# Designing a nanobody against a DUF3872 protein

The target is a DUF3872 domain-containing protein from Bacteroidota, possibly a single domain of it: MKLFFIIHFFLVAAIYGCRDAKPVLIQEFIPGTYIRFSSHELGKEHDTLTISVQNENATQYKITRRWKYERTGEAPEYQLIKTAGIYRDTENLLEDMDTGDLYSFDLKQNCLFIGTIKYQML

The starting nanobody, numbered sequentially along its chain, is: QVQLQESGGGLVQAGGSLRLSCAASGRISSNSLLGWFRQAPGKEREFVAAVLWLNGSTYNADSVKGRFTISRDNAKNTVSLQMNSLKPEDTAVYYCAASPVPSLGLGDYQYWGQGTQVTVSS

Structure prediction before any mutation:
């Protein structure tokens, strides 16, 4: 009991003592805004994922996707998609409970992946 | 994971009509775009039309606008392409494809059917 408090305290103190330090836990990294740009022959696309925590133990998340599509010479089109996520502790993945998509996170690159598709954290 | 199977290709005279169908296996997420690409001999694969599973919103290439209509049937897990006023320039292999994210860019379509030949004779 006391040894676990000491280890936990050192991890918290390390985070507070280094203001630019990245999170040491995946669940602390997950909340945020992730964006993907693409440009192709049909136009330009912006795909923005905003992930927010929904409970104190960071096992439930809200996922909001904003997809903007700009066809060459046309006004932008928008889609808003809201889904729920459950953190899968064993695999260190976020599962989208509405779509079945699995989000993996790379703390070194500050990004998430859906399959091979990369979204960069803002 | 989605597996895709096309049907309905064939030979048709210019000015005629043809209906392509694509059966999808597995659950289609609301994030998915399902649609059609085509590839003529000696040309790159090009976007034809897609539908957003969330709400049935459709996206068409300018070259087929007004002639081709894409639709979905949620109960049958199918996407169809009604092709009217066919021209010899529409001759190609037509591929059913799915993107796990909202995207019209060729590189984001990760699930592909085997293709079905459409030949439009003068």
């Amino acid at each position: 009991m006391k040894l676990f408090f000491i280890i936990h305290f050192f991890l918290v103190a390390a985070i507070y003592g280094c203001r630019d330090a990245k999170p040491v836990l995946i669940q602390e990294f997950i909340p945020g805004t992730y964006i993907r740009f693409s440009s192709h022959e049909l136009g330009k696309e912006h795909d923005t994922l905003t992930i927010s925590v929904q409970n104190e133990n960071a096992t439930q998340y809200k996922i909001t996707r904003r997809w903007k599509y700009e066809r060459t010479g046309e006004a932008p089109e928008y889609q808003l998609i809201k889904t729920a996520g459950i953190y899968r502790d064993t695999e260190n993945l976020l599962e989208d409970m509405d779509t079945g998509d699995l989000y993996s996170f790379d703390l070194k690159q500050n990004c998430l992946f859906i399959g091979t598709i990369k979204y960069q954290m803002l | 994971q989605v597996q895709l199977q096309e049907s309905g290709g064939g030979l048709v005279q210019a000015g005629g009509s043809l209906r392509l169908s694509c059966a999808a296996s597995g659950r289609i997420s609301s994030n998915s775009l399902l649609g059609w690409f085509r590839q003529a001999p000696g040309k790159e694969r090009e976007f034809v039309a897609a539908v957003l599973w969330l709400n049935g919103s459709t996206y068409n290439a300018d070259s087929v606008k007004g002639r081709f209509t894409i639709s979905r049937d949620n109960a049958k897990n199918t996407v169809s392409l009604q092709m009217n006023s066919l021209k010899p320039e529409d001759t190609a292999v037509y591929y059913c494809a799915a993107s796990p994210v909202p995207s019209l860019g060729l590189g984001d379509y990760q699930y592909w059917g085997q293709g079905t030949q459409v030949t439009v004779s003068s």

Every structure and outcome here reflects a prediction model's view of the interface rather than a laboratory measurement.

## CDR2 and the neighbouring loops

What happens when the binder takes L52V, Y59R and S103P?

L52 rests on target Q79. Y59 packs against target W67 and Y69 and hydrogen-bonds to Q79, while S103 only grazes target E45 and W67. Against the starting design, our initial reference, the predicted loss is large. No reliable complex emerges. Losing the tyrosine ring beside the target's aromatic residues is a plausible cause, though the mutations cannot be separated.

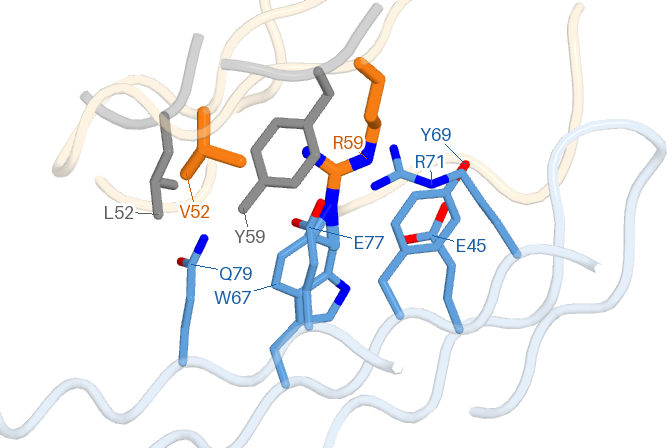
Y59R and L52V near target W67, Y69 and Q79, with old side chains gray, new ones orange and target residues blue. In every panel, a dashed line is a polar contact in that particular model; only those that persist from model to model count as bonds in the text.

How does the pair S29G and P100R fare?

Binder S29 lies against target T99, and P100 against target I117. The predicted effect is positive, and this variant becomes the reference. G29 only brushes the target, but R100 forms a salt bridge with target D101 and packs on I114. Arginine probably suits this spot because it offers both a positive tip for the acid and a hydrocarbon stem for the isoleucine, although S29G may also contribute.

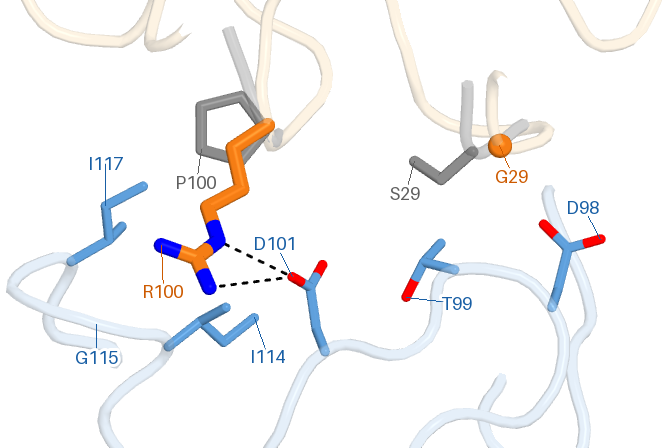
P100R and S29G near target T99, D101, I114 and I117.

What about R27W with Y59M?

Binder R27 hydrogen-bonds to the backbone of target D98, and Y59 meets target W67, Y69 and Q79. The variant ranks far lower, and the model cannot place it with confidence. Methionine is hydrophobic but has neither tyrosine's flat ring nor its hydroxyl, which may explain part of the loss.

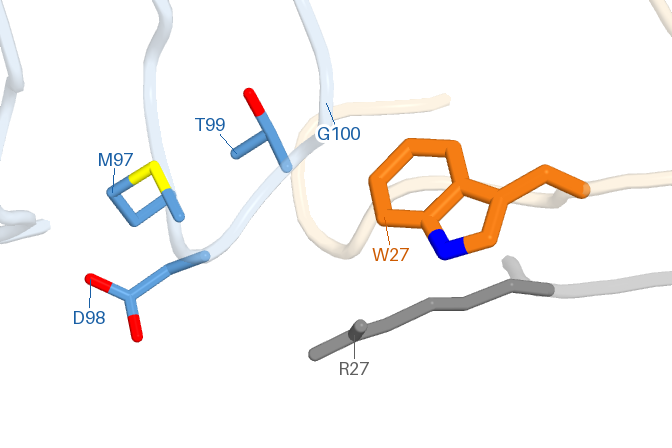
R27W beside target M97, D98 and T99.

## CDR3 and the target's aromatic patch

What do S57N and L104W do?

Binder S57 hydrogen-bonds to target Q79. L104 packs on target L42, W67 and Y69, and its backbone bonds to E45. The pair is predicted to be very harmful. N57 loses the bond to Q79, while W104 keeps leucine's contacts and adds packing on target E45 and R71. The lost bond or the bulky ring could be responsible; touching more of the target does not guarantee a better fit.

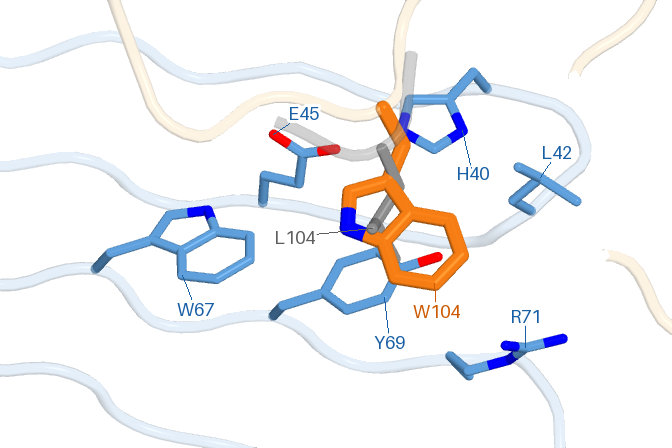
L104W among target L42, E45, W67, Y69 and R71.

Where do G29D, L52A and S103V lead?

Binder G29 skims target D98 and T99, L52 lies on target Q79, and S103 skims target E45 and W67. The result is a large predicted loss, with no dependable binding arrangement. Aspartate could be repelled by target D98, and alanine would give up much of leucine's packing.

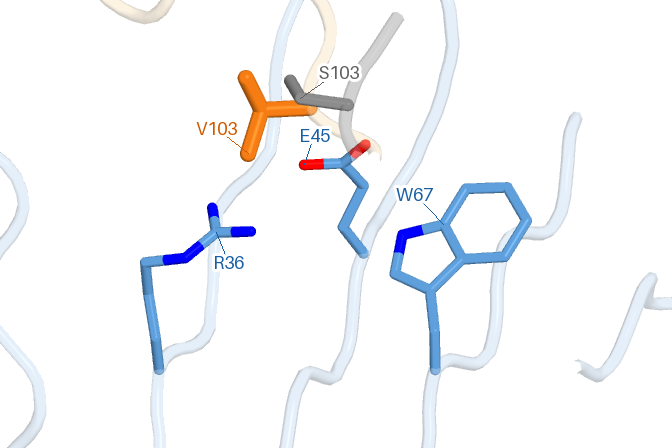
S103V near target R36, E45 and W67.

What follows from Y59R, P102W and G105Q?

Binder Y59 and P102 share target W67, with P102 also against target R65. G105 lightly touches target H40 and E45. This variant ranks much lower, and its position on the target is uncertain. Both residues flanking W67 change at once, and replacing a compact, rigid proline with tryptophan may also distort CDR3.

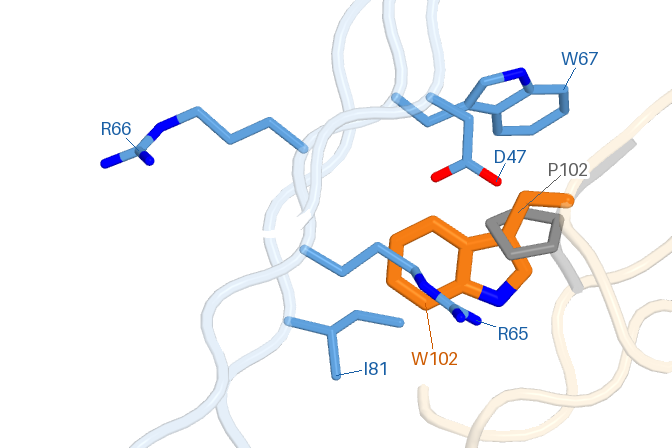
P102W beside target R65 and W67.

How does the design respond to L52R, L104P and D108R?

The binder's leucines pack on the target, L52 on Q79 and L104 on L42, W67 and Y69, while D108 forms a salt bridge with target R36. The predicted effect is strongly negative, and no convincing complex forms. R108 would face a like charge, and proline lacks the backbone NH that L104 may donate to target E45.

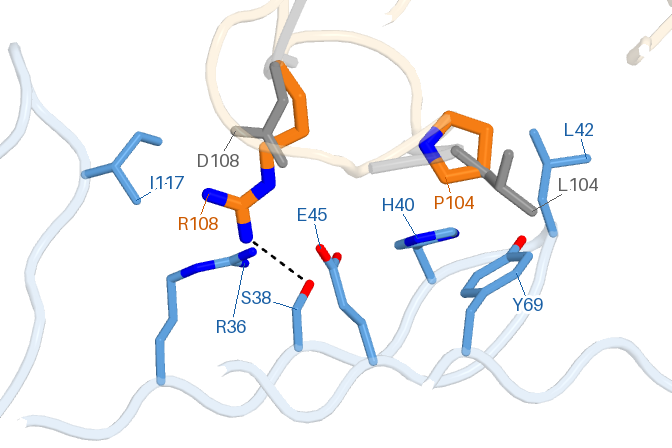
L104P and D108R near target R36, L42, E45 and Y69.

What comes of N55Y, S57D and L104I?

Binder N55 and S57 both hydrogen-bond to target Q79, and L104 sits against target L42, W67 and Y69. The set is predicted to be very harmful, leaving the placement unresolved. Disturbing the polar contacts around Q79 may be enough, although isoleucine's branch near the backbone could also fit poorly.

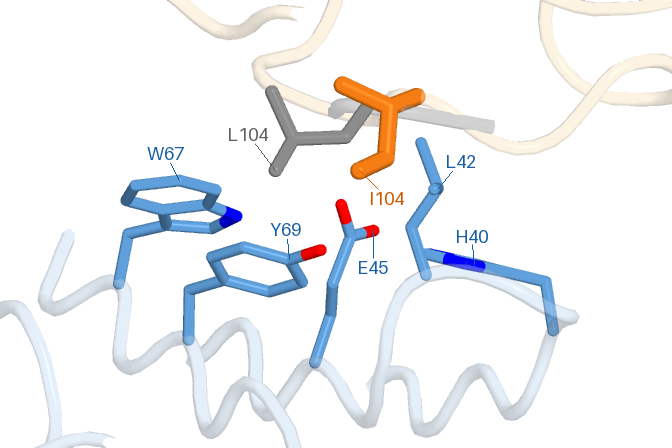
L104I near target L42, E45, W67 and Y69.

## CDR1 and CDR3 along the target's strands

What is the effect of N31F, P102V and S103N?

In the reference, binder N31 packs on target R65, P102 on target R65 and W67, and S103 hardly reaches the target. The variant ranks far lower. F31 spreads over target R65, W67, Q79 and I81, while V102 and N103 reach target R36. However, binder L33 loses target W67, Y59 loses its bond to target Q79, and D62 loses its salt bridge with target R71. The new contacts seem to come at the expense of the existing fit.

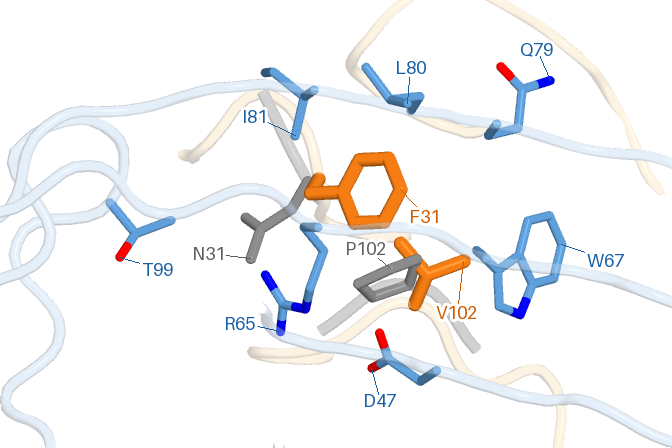
N31F and P102V near target R65, W67, Q79 and I81.

How do R27L and P102E work out?

Binder R27 bonds to the backbone of target D98, and P102 rests on target R65 and W67. The predicted loss is large, with no trustworthy pose. Glutamate could in principle pair with R65, but proline's ring and its restraint on the loop may matter more.

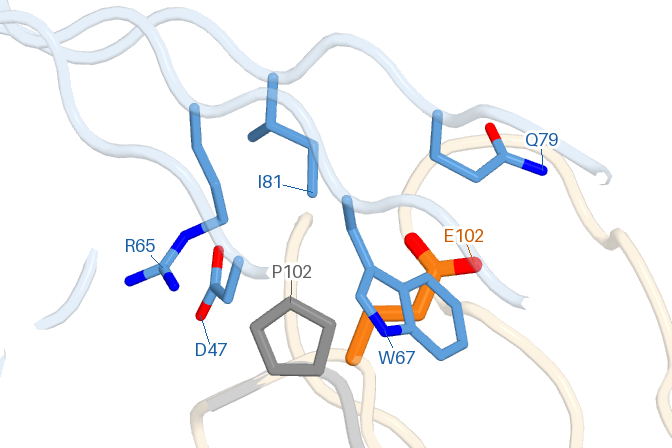
P102E, overlaid on the reference's pose, near target D47, R65 and W67.

What if the mutations are S30A, Y59D and D108G?

Binder S30 hydrogen-bonds to target D98, Y59 engages target W67, Y69 and Q79, and D108 pairs with target R36. The predicted effect is sharply negative, and the model finds no settled complex. Removing both the aromatic ring and the salt bridge offers a likely explanation.

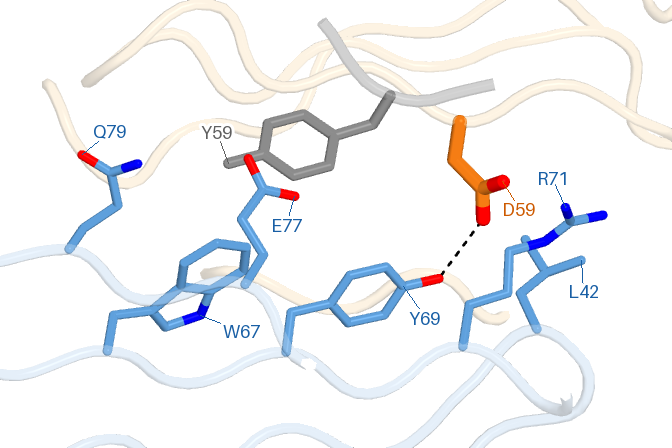
Y59D near target W67, Y69, E77 and Q79.

What about S30V, N31T and G105L?

Binder S30 bonds to target D98, N31 lies on target R65, and G105 grazes target H40 and E45. Together the mutations are predicted to be helpful, and this variant becomes the reference. V30 gives up the bonds to D98, T31 packs on target I81 and T99, and L105 packs on H40. Binder P102 gains a backbone bond to target W67, though L104 loses its packing there. Modest additions of nonpolar surface may explain the gain, but no mutation is isolated.

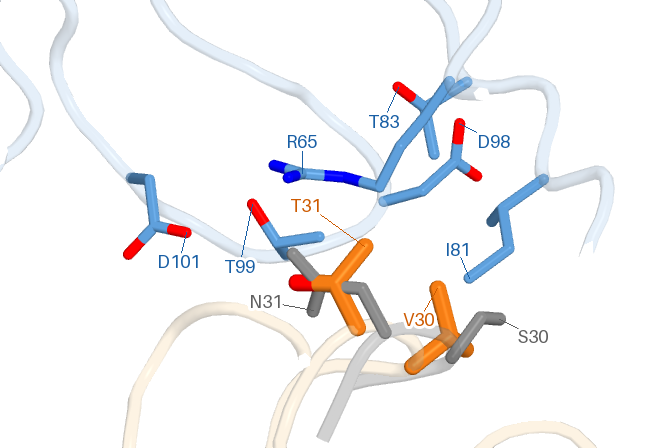
N31T and S30V near target R65, I81, D98 and T99.

## The middle of the interface and its rim

What happens with L52F, L54T and L104R?

Binder L52 now packs on target Q79 and I81, L54 on I81, and L104 on target L42, E45 and Y69. The variant ranks much lower and cannot be placed reliably. Leucine's size and nonpolar character may suit these sites better than a larger ring, a small polar group or a charge.

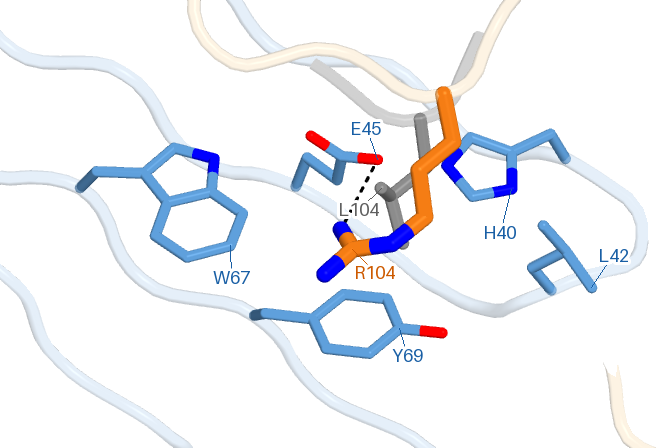
L104R among target L42, E45 and Y69.

How do L33K, Y59G and P102A fare?

All these binder positions border target W67: L33 touches it lightly, while Y59 and P102 pack against it. The combination is predicted to be very harmful, with no credible complex. It probably strips away the tryptophan's packing partners while bringing a positive charge near target R65.

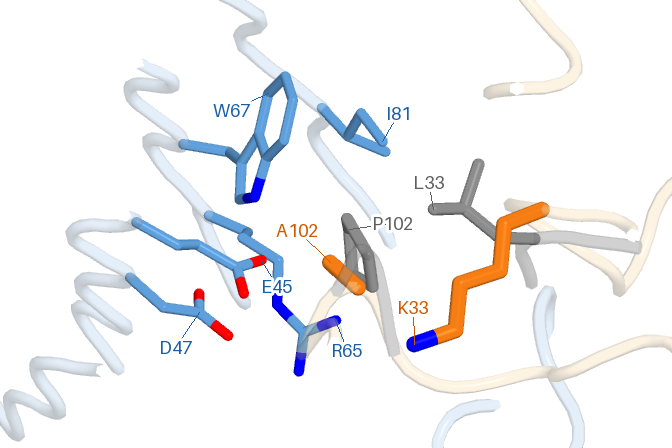
P102A and L33K around target R65 and W67.

What do R27G, G29A and L105I bring?

Binder R27 bonds to the backbone of target M97 and D98, G29 skims target D98 and T99, and L105 packs on target H40. The set is predicted to be harmless, ranking about level, and the reference stays. G27 has no lasting contact, A29 packs on T99, and I105 touches both S38 and H40 of the target. R27 thus looks dispensable here, unless the other mutations compensate for it.

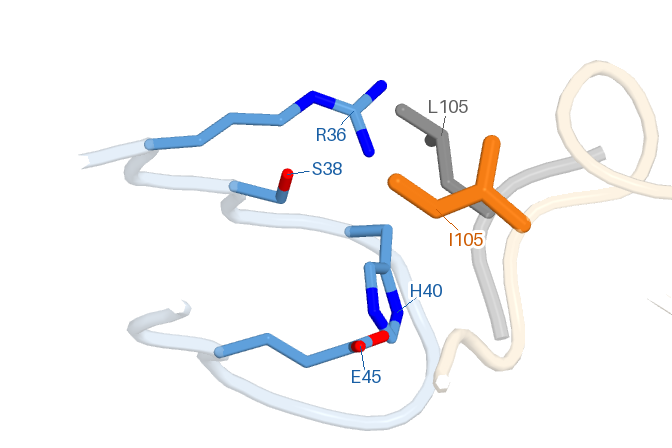
L105I near target S38 and H40.

Where do G29H, V101K and L104R leave the design?

Binder G29 is loosely beside target D98 and T99, V101 packs on target R65 and I117, and L104 on target L42, E45 and Y69. The predicted loss is large, and the pose is uncertain. Lysine could be repelled by R65, and both CDR3 mutations put charges where nonpolar side chains pack.

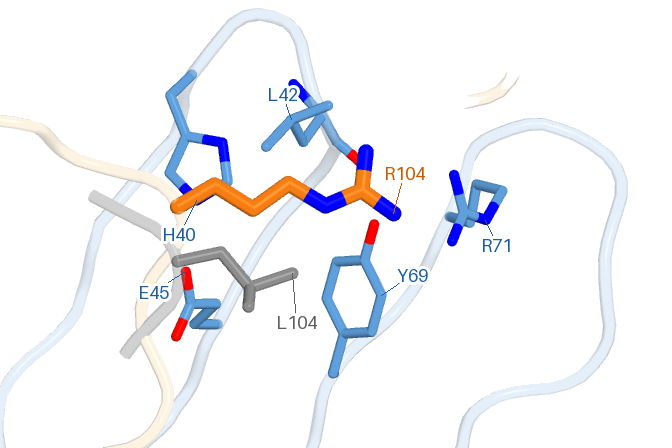
L104R, overlaid on the reference's pose, near target L42, E45, Y69 and R71.

What is the result of V30L and L105S?

Binder V30 brushes target I81, T83, D98 and T99, and L105 rests on target H40. The predicted effect is negative. L30 only skims D98 and T99, S105 no longer packs on H40, and binder R27 and T31 lose their packing on target T99. A preference for a sizeable hydrophobic residue at 105 would fit the leucine and isoleucine variants, though V30L may share the blame.

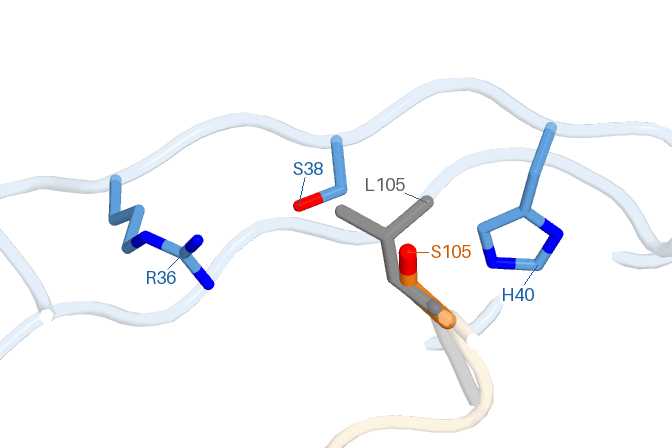
L105S near target R36, S38 and H40.

What follows from S32Y, L33M and S99T?

Binder S32 and S99 have no persistent target contact, and L33 only grazes target W67. The variant is a predicted gain and becomes the reference. Y32 packs on and hydrogen-bonds to target D101, M33 packs on W67, and the binder's T99 brushes target I117. Longer side chains probably bridge gaps at 32 and 33, although their separate contributions are unknown.

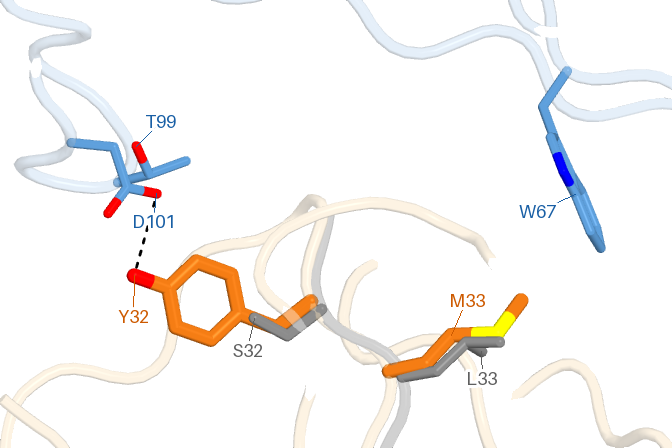
S32Y and L33M near target W67, T99 and D101.

## The resulting interface

The best design carries S29G, S30V, N31T, S32Y, L33M, S99T, P100R and G105L. It ranks far higher than the start and has a confidently predicted interface: QVQLQESGGGLVQAGGSLRLSCAASGRIGVTYMLGWFRQAPGKEREFVAAVLWLNGSTYNADSVKGRFTISRDNAKNTVSLQMNSLKPEDTAVYYCAATRVPSLLLGDYQYWGQGTQVTVSS

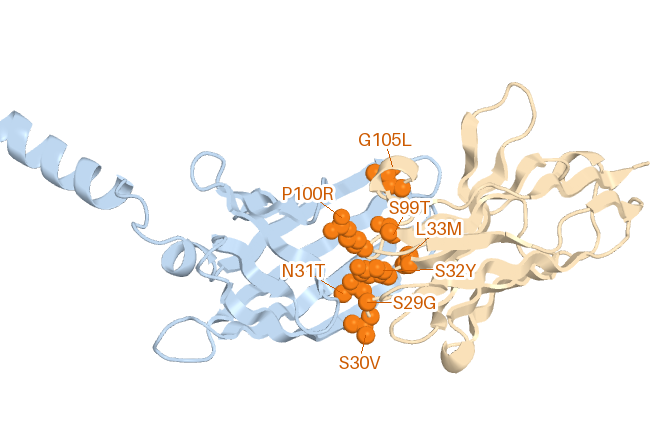
The whole final complex, with the target pale blue, the binder pale orange and side chains that differ from the start as orange spheres.

What does this target want from a binder?

The predictions favor close packing around target W67, Y69 and L42, supplied by the binder's aromatic Y59, rigid P102 and nonpolar M33, F47 and L104. They also favor leucines at binder 52 and 54 against target I81, with N55, S57 and Y59 hydrogen-bonding to target Q79. Every variant altering binder 52, 59, 102 or 104 ranks far lower, although always with other mutations present.

Around this core, the predictions favor matched polar partners: binder R100 and Y32 for target D101, and binder D108 for target R36. Binder 105 suits leucine or isoleucine against target H40, while positions 27 and 29 appear to allow some variation.

The changes to avoid, on this computed evidence, are removing the ring at binder 59, replacing the proline at 102, putting charges at packing positions such as 101 and 104, and adding bulk that disturbs the existing fit.